# Mutating an antibody Fv against a DUF952 protein

## The starting design

The starting design is a paired heavy and light variable domain directed at a DUF952 domain-containing protein from Acetobacteraceae. All structures and binding effects here are computational predictions rather than laboratory measurements.

Target: MSQSLCHVATEADWSAAQAGEVYAPAALARDGFLHCCTEAQLGFVLARHFTGATGLLVLRFDPDRVGAAIEWVRSEPDQDPFPHLFGPLPTAAIVSATPA

Starting Fv: VH: EVQLVESGGGLVKPGGSLKLSCAASGFTISSYPMSWVRQTPEKRLEWVAMIEGSRGKKYYPDSVKGRFTISRDNAKNTLYLQMSSLRSEDTAMYYCARSGNNIYLDYWGQGTLVTVSA VL: DIQMTQSPASQSASLGESVTITCLASQTVVELLAWYQQKPGKSPQLLIYAADELEDGVPSRFSGSGSGTKFSFKISSLQAEDFVSYYCQQYLLTPYTFGGGTKLEIK

Structure prediction before any mutation:
């Protein structure tokens, strides 16, 4: 049973996605994938990478409804892996967008 | 060193079945997305299957969906393509390929030839 | 499905010249486009990923550019070994479609 995954987005990138049908921010082109996390990992991600930032939304999505591969990758050998989404996130796969 | 070696190609009649193998060495097959790509006699390249490393989710174009099944045996570090209901348009060189840090294909095998002919 | 239209299908050129090959996508692929080289009798080899990033070991005479729907691949100062075939591929969405290929022939 898959559970929702999370992606931290800016309000601007989320607004742009709603005007189309996919979420595909500049970071997708730059990195080749979207950084994602589980709900359990979300607090860590926000504290480590987004401290003090405003205008952020947490996009929760159904990983079974995306058309792109998801791979779990460790940034450090002694850390739990994080999901990377290798493609855009269809708005139809997004189940909620809530303030970080 | 990364190596991919395909086998199992051959001559088969329309409606027949064939299973291709791809032995991988130099990396763990379950750590990367793996694909099958075919090249027709007209030299056209067509992606025909992918399996995710982490989740094992499988992807196919409509042209082969329901007829081809990608799978792997992690203990043998081997990728497979089970082909059934073969048609003349399935005649091609079949390559096994690995995705790198992204979905693009950074290592390809030598290919194995499948010929579907009456 | 995203259609990739690659042109020209074939191109003649002389040693030392430059050539440009184009791929057009039927919808945006952002910058998720790769270029492959295929020598006769061999499998394709990755040259460029992310539209403009050279794979390690690829000579600097190869370059790529573009974003969205239009992409270009350029070879400067053609060498004898460059007269082979080239393919683009989008890798934004399944099915990951290839261009029709370009065969480069020596004059």
């Amino acid at each position: 049973m898959s559970q929702s995954l999370c992606h931290v987005a800016t309000e601007a990138d989320w607004s742009a996605a709603q005007a189309g049908e996919v979420y595909a921010p500049a970071a997708l082109a730059r990195d080749g994938f979207l950084h994602c996390c589980t709900e359990a990992q979300l607090g860590f991600v926000l504290a480590r990478h987004f401290t003090g930032a405003t205008g952020l939304l947490v996009l929760r999505f159904d990983p079974d409804r995306v058309g792109a591969a998801i791979e779990w990758v460790r940034s450090e050998p002694d850390q739990d892996p994080f999901p990377h989404l290798f493609g855009p996130l269809p708005t139809a796969a997004i189940v909620s967008a809530t303030p970080a | 060193e990364v190596q991919l070696v395909e086998s199992g190609g051959g001559l088969v009649k329309p409606g027949g079945s064939l299973k291709l193998s791809c032995a991988a060495s130099g990396f763990t097959i379950s750590s990367y997305p793996m694909s099958w790509v075919r090249q027709t006699p007209e030299k056209r390249l067509e992606w025909v299957a992918m399996i995710e490393g982490s989740r094992g989710k499988k992807y196919y174009p409509d042209s082969v969906k329901g007829r081809f099944t990608i799978s792997r045996d992690n203990a043998k570090n081997t990728l497979y393509l089970q082909m059934s209901s073969l048609r003349s348009e399935d005649t091609a060189m079949y390559y096994c390929a690995r995705s790198g840090n992204n979905i693009y294909l950074d290592y390809w095998g030598q290919g194995t030839l499948v010929t579907v002919s009456a | 499905d995203i259609q990739m239209t690659q042109s020209p299908a074939s191109q003649s050129a002389s040693l030392g010249e430059s050539v440009t090959i184009t791929c057009l996508a039927s919808q945006t692929v952002v910058e998720l486009l790769a270029w492959y080289q295929q020598k006769p009798g061999k499998s394709p080899q990755l040259l460029i990923y992310a539209a403009d990033e050279l794979e390690d070991g690829v000579p600097s005479r190869f370059s790529g550019s573009g974003s969205g729907t239009k992409f270009s691949f350029k070879i400067s100062s053609l060498q004898a070994e460059d007269f082979v075939s080239y393919y683009c591929q989008q890798y934004l969405l399944t099915p990951y479609t290839f261009g029709g290929g370009t065969k480069l022939e020596i004059k």

Numbering is sequential along each chain. The prefixes H: and L: mark the binder's heavy and light chains, and unprefixed residues belong to the target.

CDR-H2 lies along the target's I70–W72 strand and reaches toward P63 and D64, hydrogen-bonding largely to backbone. CDR-H1 touches E71, while CDR-H3 meets G32 and F86. The light chain rests on helical L28 and A29 and on loop residue P88. Each trial mutates the reference, the best design so far, and is compared with it.

## Trial 1: H:P33R

H:P33, in CDR-H1, packs against E71. Predicted effect on affinity, H:P33R: strongly detrimental.

The variant has no reliable binding pose. Arginine could in principle pair with E71, but this site probably needs something compact, and proline may also help shape the loop.

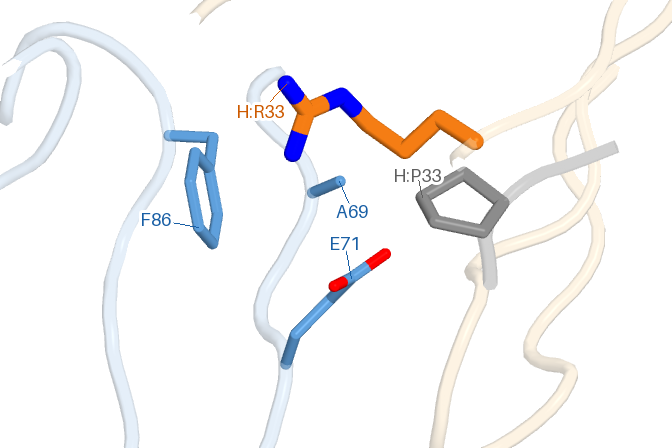
H:P33R near A69, E71 and F86, with the old side chain gray, the new one orange and target residues blue. These views use one predicted model apiece and draw its polar contacts as dashes; the description keeps to bonds found in a majority of the models.

## Trial 2: H:S31D

H:S31, also in CDR-H1, makes no lasting target contact. Bearing H:S31D, the binder is predicted to bind with about the same strength.

The aspartate only grazes E71, apparently too peripherally for the like charges to matter. The reference is unchanged.

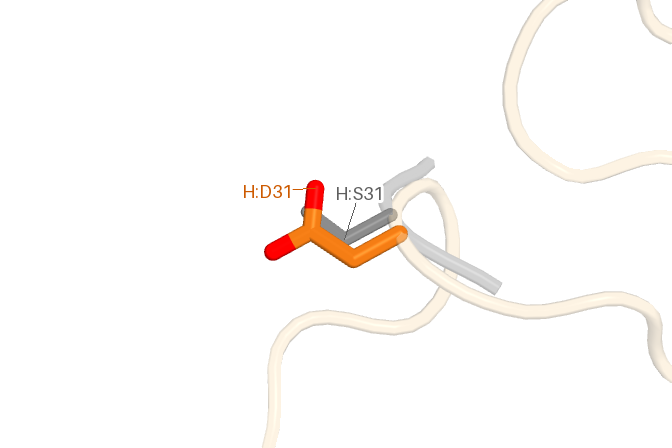
H:S31D, with no target residue near enough to draw.

## Trial 3: H:I103K

H:I103, in CDR-H3, packs against F86. Applied to this binder, H:I103K is predicted to be highly detrimental to binding.

Its placement on the target becomes uncertain. Lysine likely trades a snug nonpolar contact for a charge that is costly to bury.

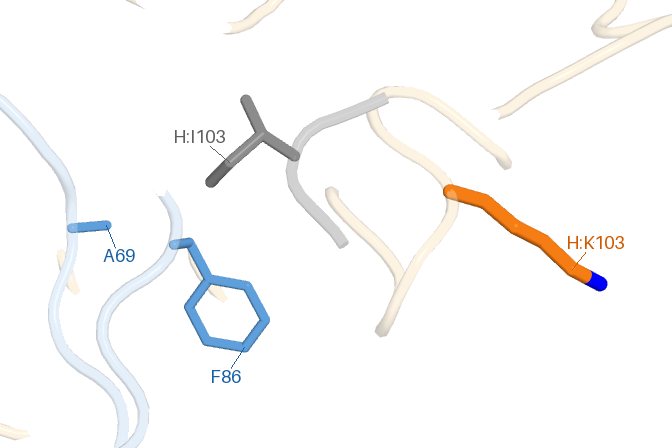
H:I103K overlaid on the reference pose, near A69 and F86.

## Trial 4: H:I103L/L:E55A/L:L93Y

H:I103 touches F86, L:L93 in CDR-L3 rests on P88, and L:E55 in CDR-L2 has no stable contact. The variant looks like a much worse binder than the reference in the prediction.

No dependable pose emerges. Leucine preserves hydrophobicity but moves the side-chain branch, which could spoil the fit at F86, although the three mutations cannot be separated.

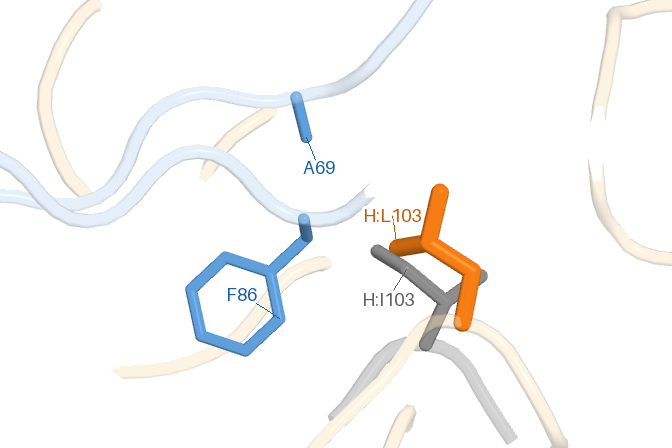
H:I103L beside A69 and F86.

## Trial 5: H:N101G/H:I103L/L:V30A

H:N101 brushes F86 near H:I103, and L:V30 in CDR-L1 lightly touches A24 and A29. With these three mutations installed, the binder is expected to be far inferior.

The complex is again poorly defined. H:I103L is shared with the previous trial, making it a suspect, but the two smaller side chains could also contribute.

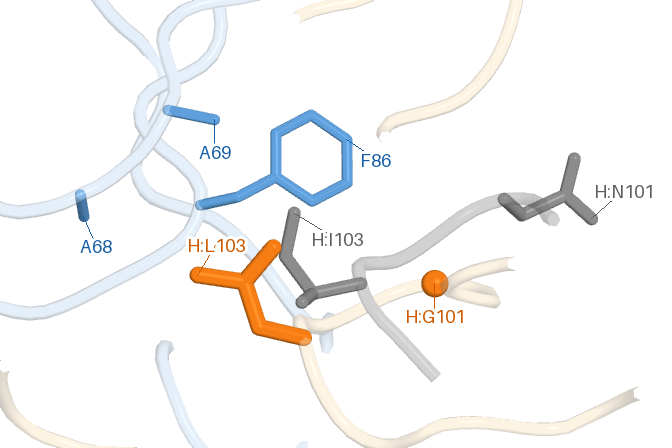
H:I103L and H:N101G near A68, A69 and F86.

## Trial 6: H:E52D/H:N101D/L:L32F

H:E52, in CDR-H2, packs on A69 and hydrogen-bonds to the I70 backbone. H:N101 skims F86, and L:L32 in CDR-L1 contacts L28. Predicted effect on affinity, all three together: strongly detrimental.

The Fv finds no convincing position. The shorter aspartate may fall short of I70, the new charge may suit F86 poorly, or phenylalanine may crowd the helix.

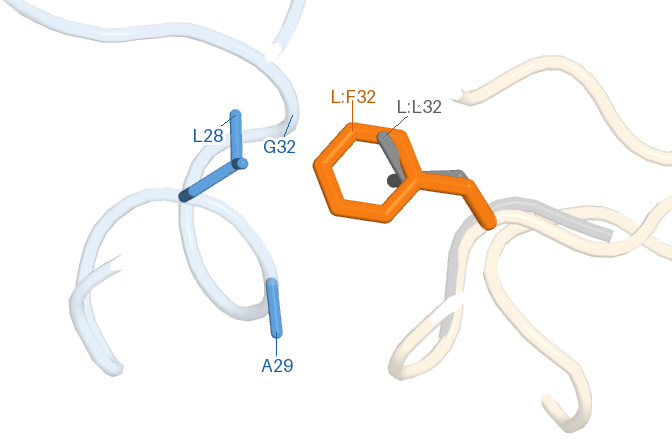
L:L32F overlaid on the reference pose, near L28, A29 and G32.

## Trial 7: L:E31N/L:L32Q/L:T94N

L:E31 and L:L32 lie against A29 and L28 respectively, while L:T94 just reaches G67. Bearing these substitutions, the binder is predicted to bind much less strongly.

No pose can be trusted. A polar glutamine against L28 is a plausible cost, though it is not tested alone.

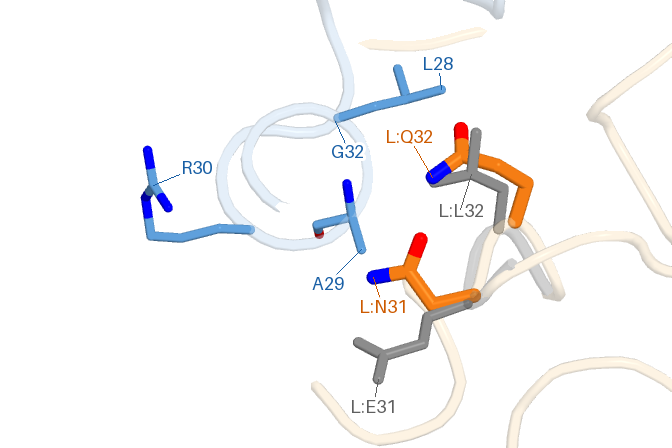
L:L32Q and L:E31N overlaid on the reference pose, near L28, A29, R30 and G32.

## Trial 8: H:E52V/L:L32H/L:L93M

The original residues contact A69 and I70, L28, and P88, respectively. Applied together, these mutations are predicted to be very detrimental to binding.

The binding mode is unresolved. Valine cannot make the glutamate's side-chain hydrogen bond, and histidine brings polarity to L28, but neither can be singled out from the set.

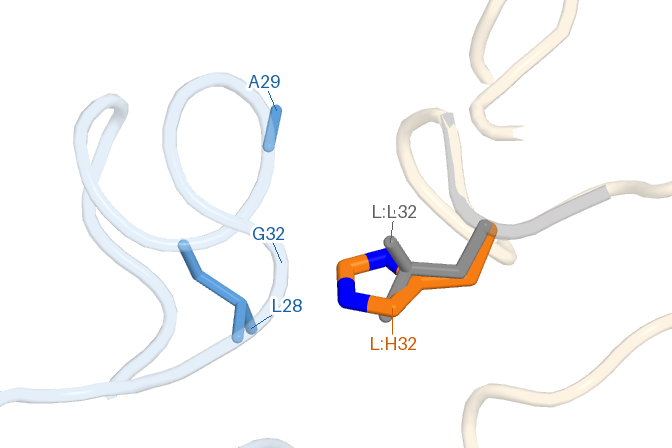
L:L32H overlaid on the reference pose, near L28, A29 and G32.

## Trial 9: H:G53V/H:K57W/L:L93A

The H:G53 backbone hydrogen-bonds to E71, H:K57 bonds to the D64 backbone, and L:L93 covers P88. In the model, this variant looks like a far worse binder than the reference.

It lacks a credible pose. Valine may distort the CDR-H2 turn, tryptophan replaces a flexible donor with a bulky ring, and alanine offers P88 less surface. Any of these could matter.

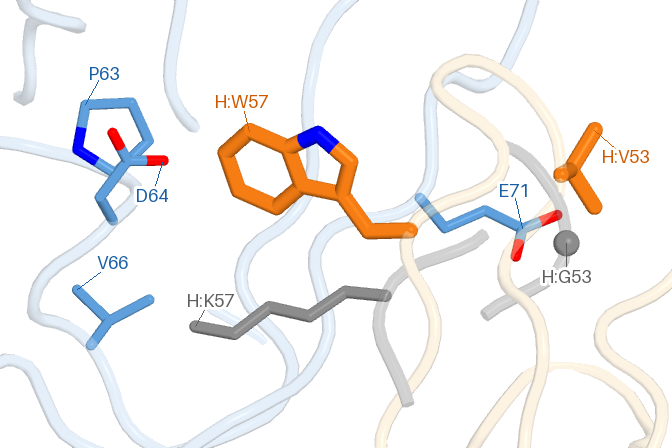
H:K57W and H:G53V near P63, D64, V66 and E71.

## Trial 10: H:K57E

Here H:K57, with its hydrogen bond to the D64 backbone, changes alone. With H:K57E installed, the binder is expected to be greatly inferior.

The model cannot place it with confidence. Glutamate cannot donate to a backbone carbonyl, and its charge probably repels D64.

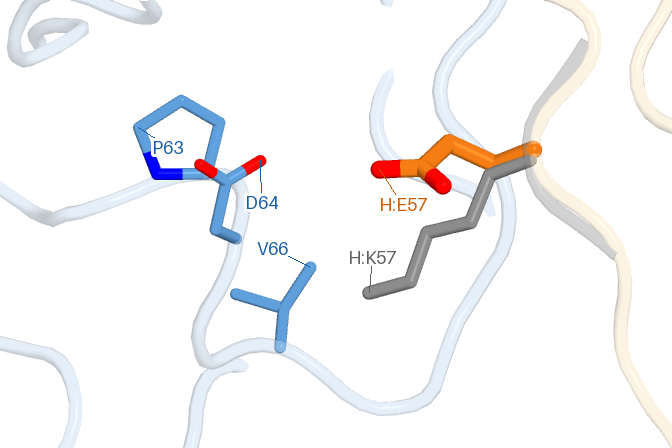
H:K57E overlaid on the reference pose, near P63, D64 and V66.

## Trial 11: L:Y96D

L:Y96, in CDR-L3, lightly touches G67, A68 and A69. Predicted effect on affinity, L:Y96D: detrimental.

The pose becomes uncertain, though the penalty is milder than in the preceding trial. Aspartate may suit this uncharged loop poorly, or the ring may be needed to support the heavy–light junction.

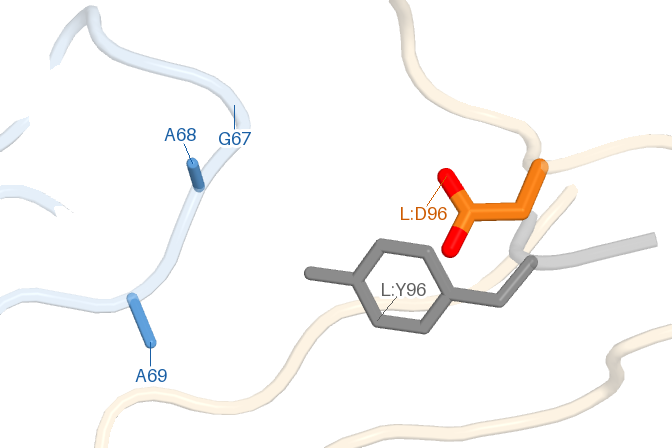
L:Y96D beside G67, A68 and A69.

## Trial 12: H:R55I

H:R55, in CDR-H2, forms a salt bridge with D64, hydrogen-bonds to the P63 backbone and packs on I70. Bearing H:R55I, the binder is predicted to bind far less strongly.

No well-defined complex results. Isoleucine is nonpolar like I70 but lacks arginine's reach, charge and donors, which likely explains the loss.

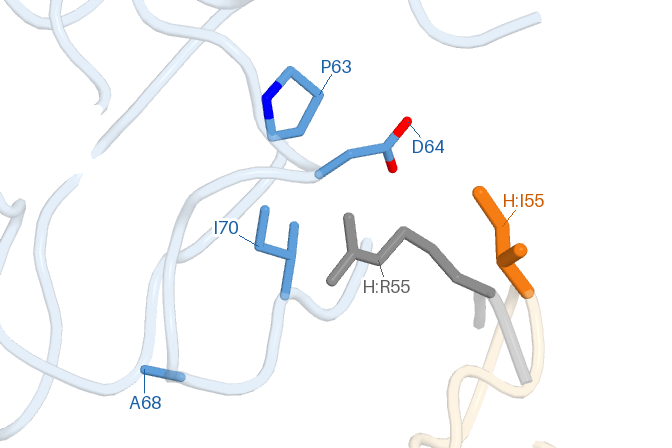
H:R55I overlaid on the reference pose, near P63, D64, A68 and I70.

## Trial 13: L:Y91L

L:Y91, in CDR-L3, has no persistent target contact. Applied to this binder, L:Y91L is predicted to be highly beneficial for binding, and the variant becomes the reference.

Leucine makes no steady contact either. Elsewhere, H:P33 gains packing on A69 and F86, and H:K57 gains a hydrogen bond to the V66 backbone. L:E31 loses its packing on A29, as does L:L93 on P88. The effect seems indirect: a smaller residue may let the neighboring loops settle differently against the target.

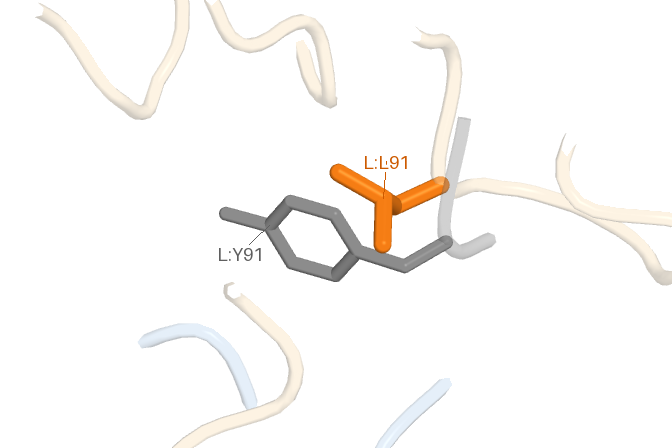
L:Y91L, with no target residue near enough to draw.

## Trial 14: H:I103L/L:V30A/L:T94K

In the new reference, H:I103 packs on G32 and F86 and shares a backbone hydrogen bond with G32. L:V30 grazes A24, and L:T94 grazes G67. The variant looks like a much worse binder than the reference in the prediction.

Leucine retains the isoleucine's contacts, and lysine adds a hydrogen bond to the G67 backbone. Alanine no longer reaches the target, and the H:K57 bond to V66 disappears. These modest shifts do not readily explain so large a drop. Every set containing H:I103L has fared badly, but none isolates it.

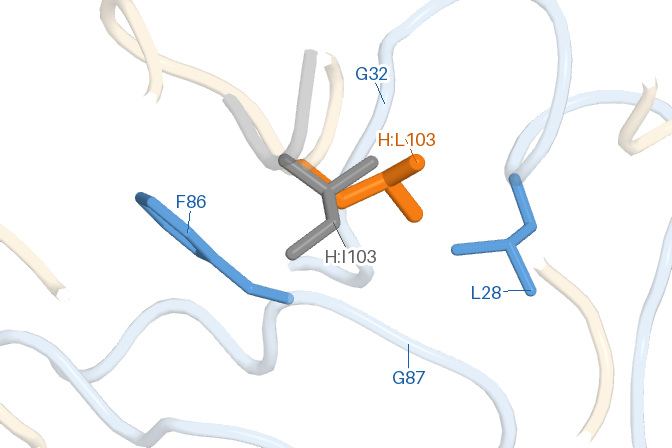
H:I103L near L28, G32, F86 and G87.

## Trial 15: H:S31D/H:N101G/L:L93Y

All three original residues make only light contact: H:S31 with E71, H:N101 with F33 and F86, and L:L93 with V22 and P88. With these mutations installed, the binder is expected to be superior, and it becomes the reference.

Tyrosine packs on P88, the aspartate and glycine keep the same faint contacts, and H:Y59 loses packing on G67. An aromatic ring against proline is an attractive explanation, but the gain belongs to the set. H:N101G and L:L93Y each appeared in an unfavorable set earlier, so partners or background evidently matter.

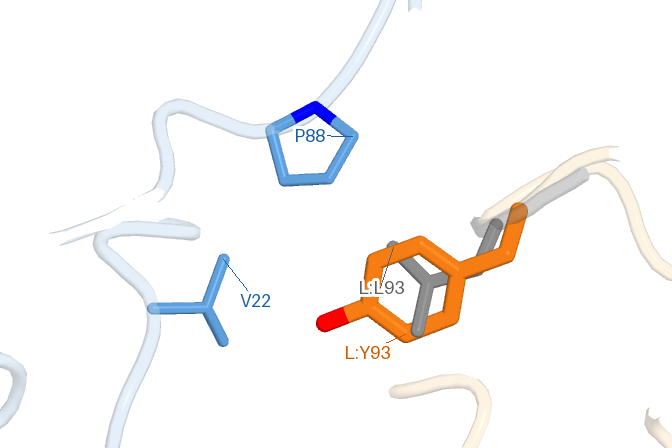
L:L93Y beside V22 and P88.

## Trial 16: L:L32M

L:L32 now packs on both L28 and A29. Predicted effect on affinity, L:L32M: essentially none.

Methionine keeps both contacts, suggesting that a flexible nonpolar side chain of similar size serves equally well. The reference keeps leucine.

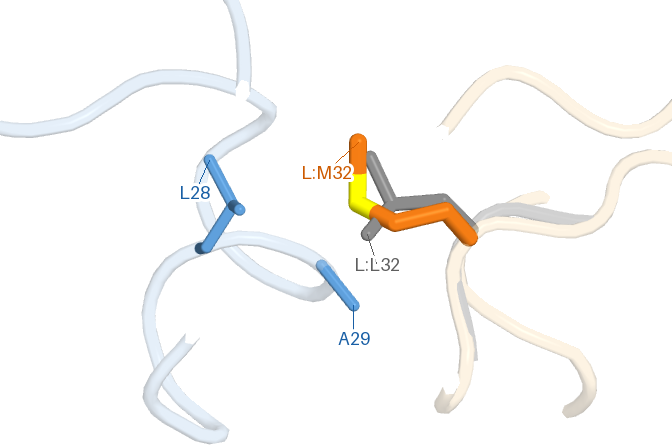
L:L32M beside L28 and A29.

## The final design

The best design comes from trial 15 and carries H:S31D/H:N101G/L:Y91L/L:L93Y. It has a confidently modelled interface and is predicted to bind far better than the start.

Final Fv: VH: EVQLVESGGGLVKPGGSLKLSCAASGFTISDYPMSWVRQTPEKRLEWVAMIEGSRGKKYYPDSVKGRFTISRDNAKNTLYLQMSSLRSEDTAMYYCARSGGNIYLDYWGQGTLVTVSA VL: DIQMTQSPASQSASLGESVTITCLASQTVVELLAWYQQKPGKSPQLLIYAADELEDGVPSRFSGSGSGTKFSFKISSLQAEDFVSYYCQQLLYTPYTFGGGTKLEIK

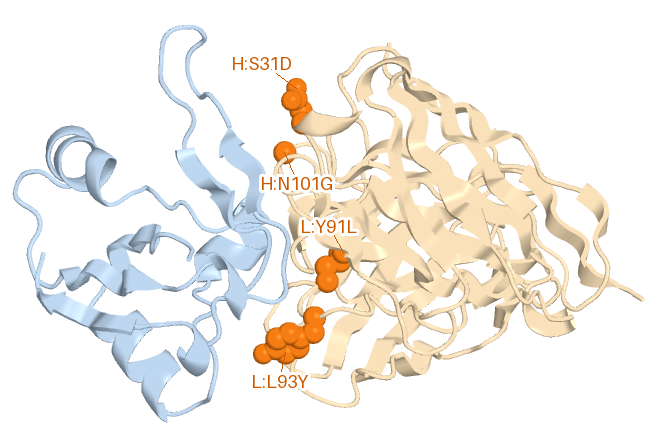
The final complex, with the target pale blue, the binder pale orange and side chains that differ from the start as orange spheres.

## What this target wants

The predictions favor keeping the hydrogen bonds along A68–W72, made by H:E52, H:G53, H:S54 and H:Y59. They also favor long, positive donors at H:55 and H:57, near P63 and D64, although the final model keeps neither the D64 salt bridge nor a firm H:K57 contact.

Elsewhere they favor close, largely nonpolar packing: compact H:P33 against A69, E71 and F86, H:I103 against G32 and F86, and leucine or methionine at L:32 against L28 and A29. H:N102, H:Y104 and L:A50 extend the contact along A29–G32, while L:L92 and L:Y93 cover P88. Away from direct contact, leucine is preferred to tyrosine at L:91.

The clearest changes to avoid are arginine at H:33, lysine at H:103, isoleucine at H:55, and an acid at H:57 or L:96. Leucine at H:103, replacements for H:E52, and polar or aromatic residues at L:32 also warrant caution, though their predicted costs come only from combined mutations.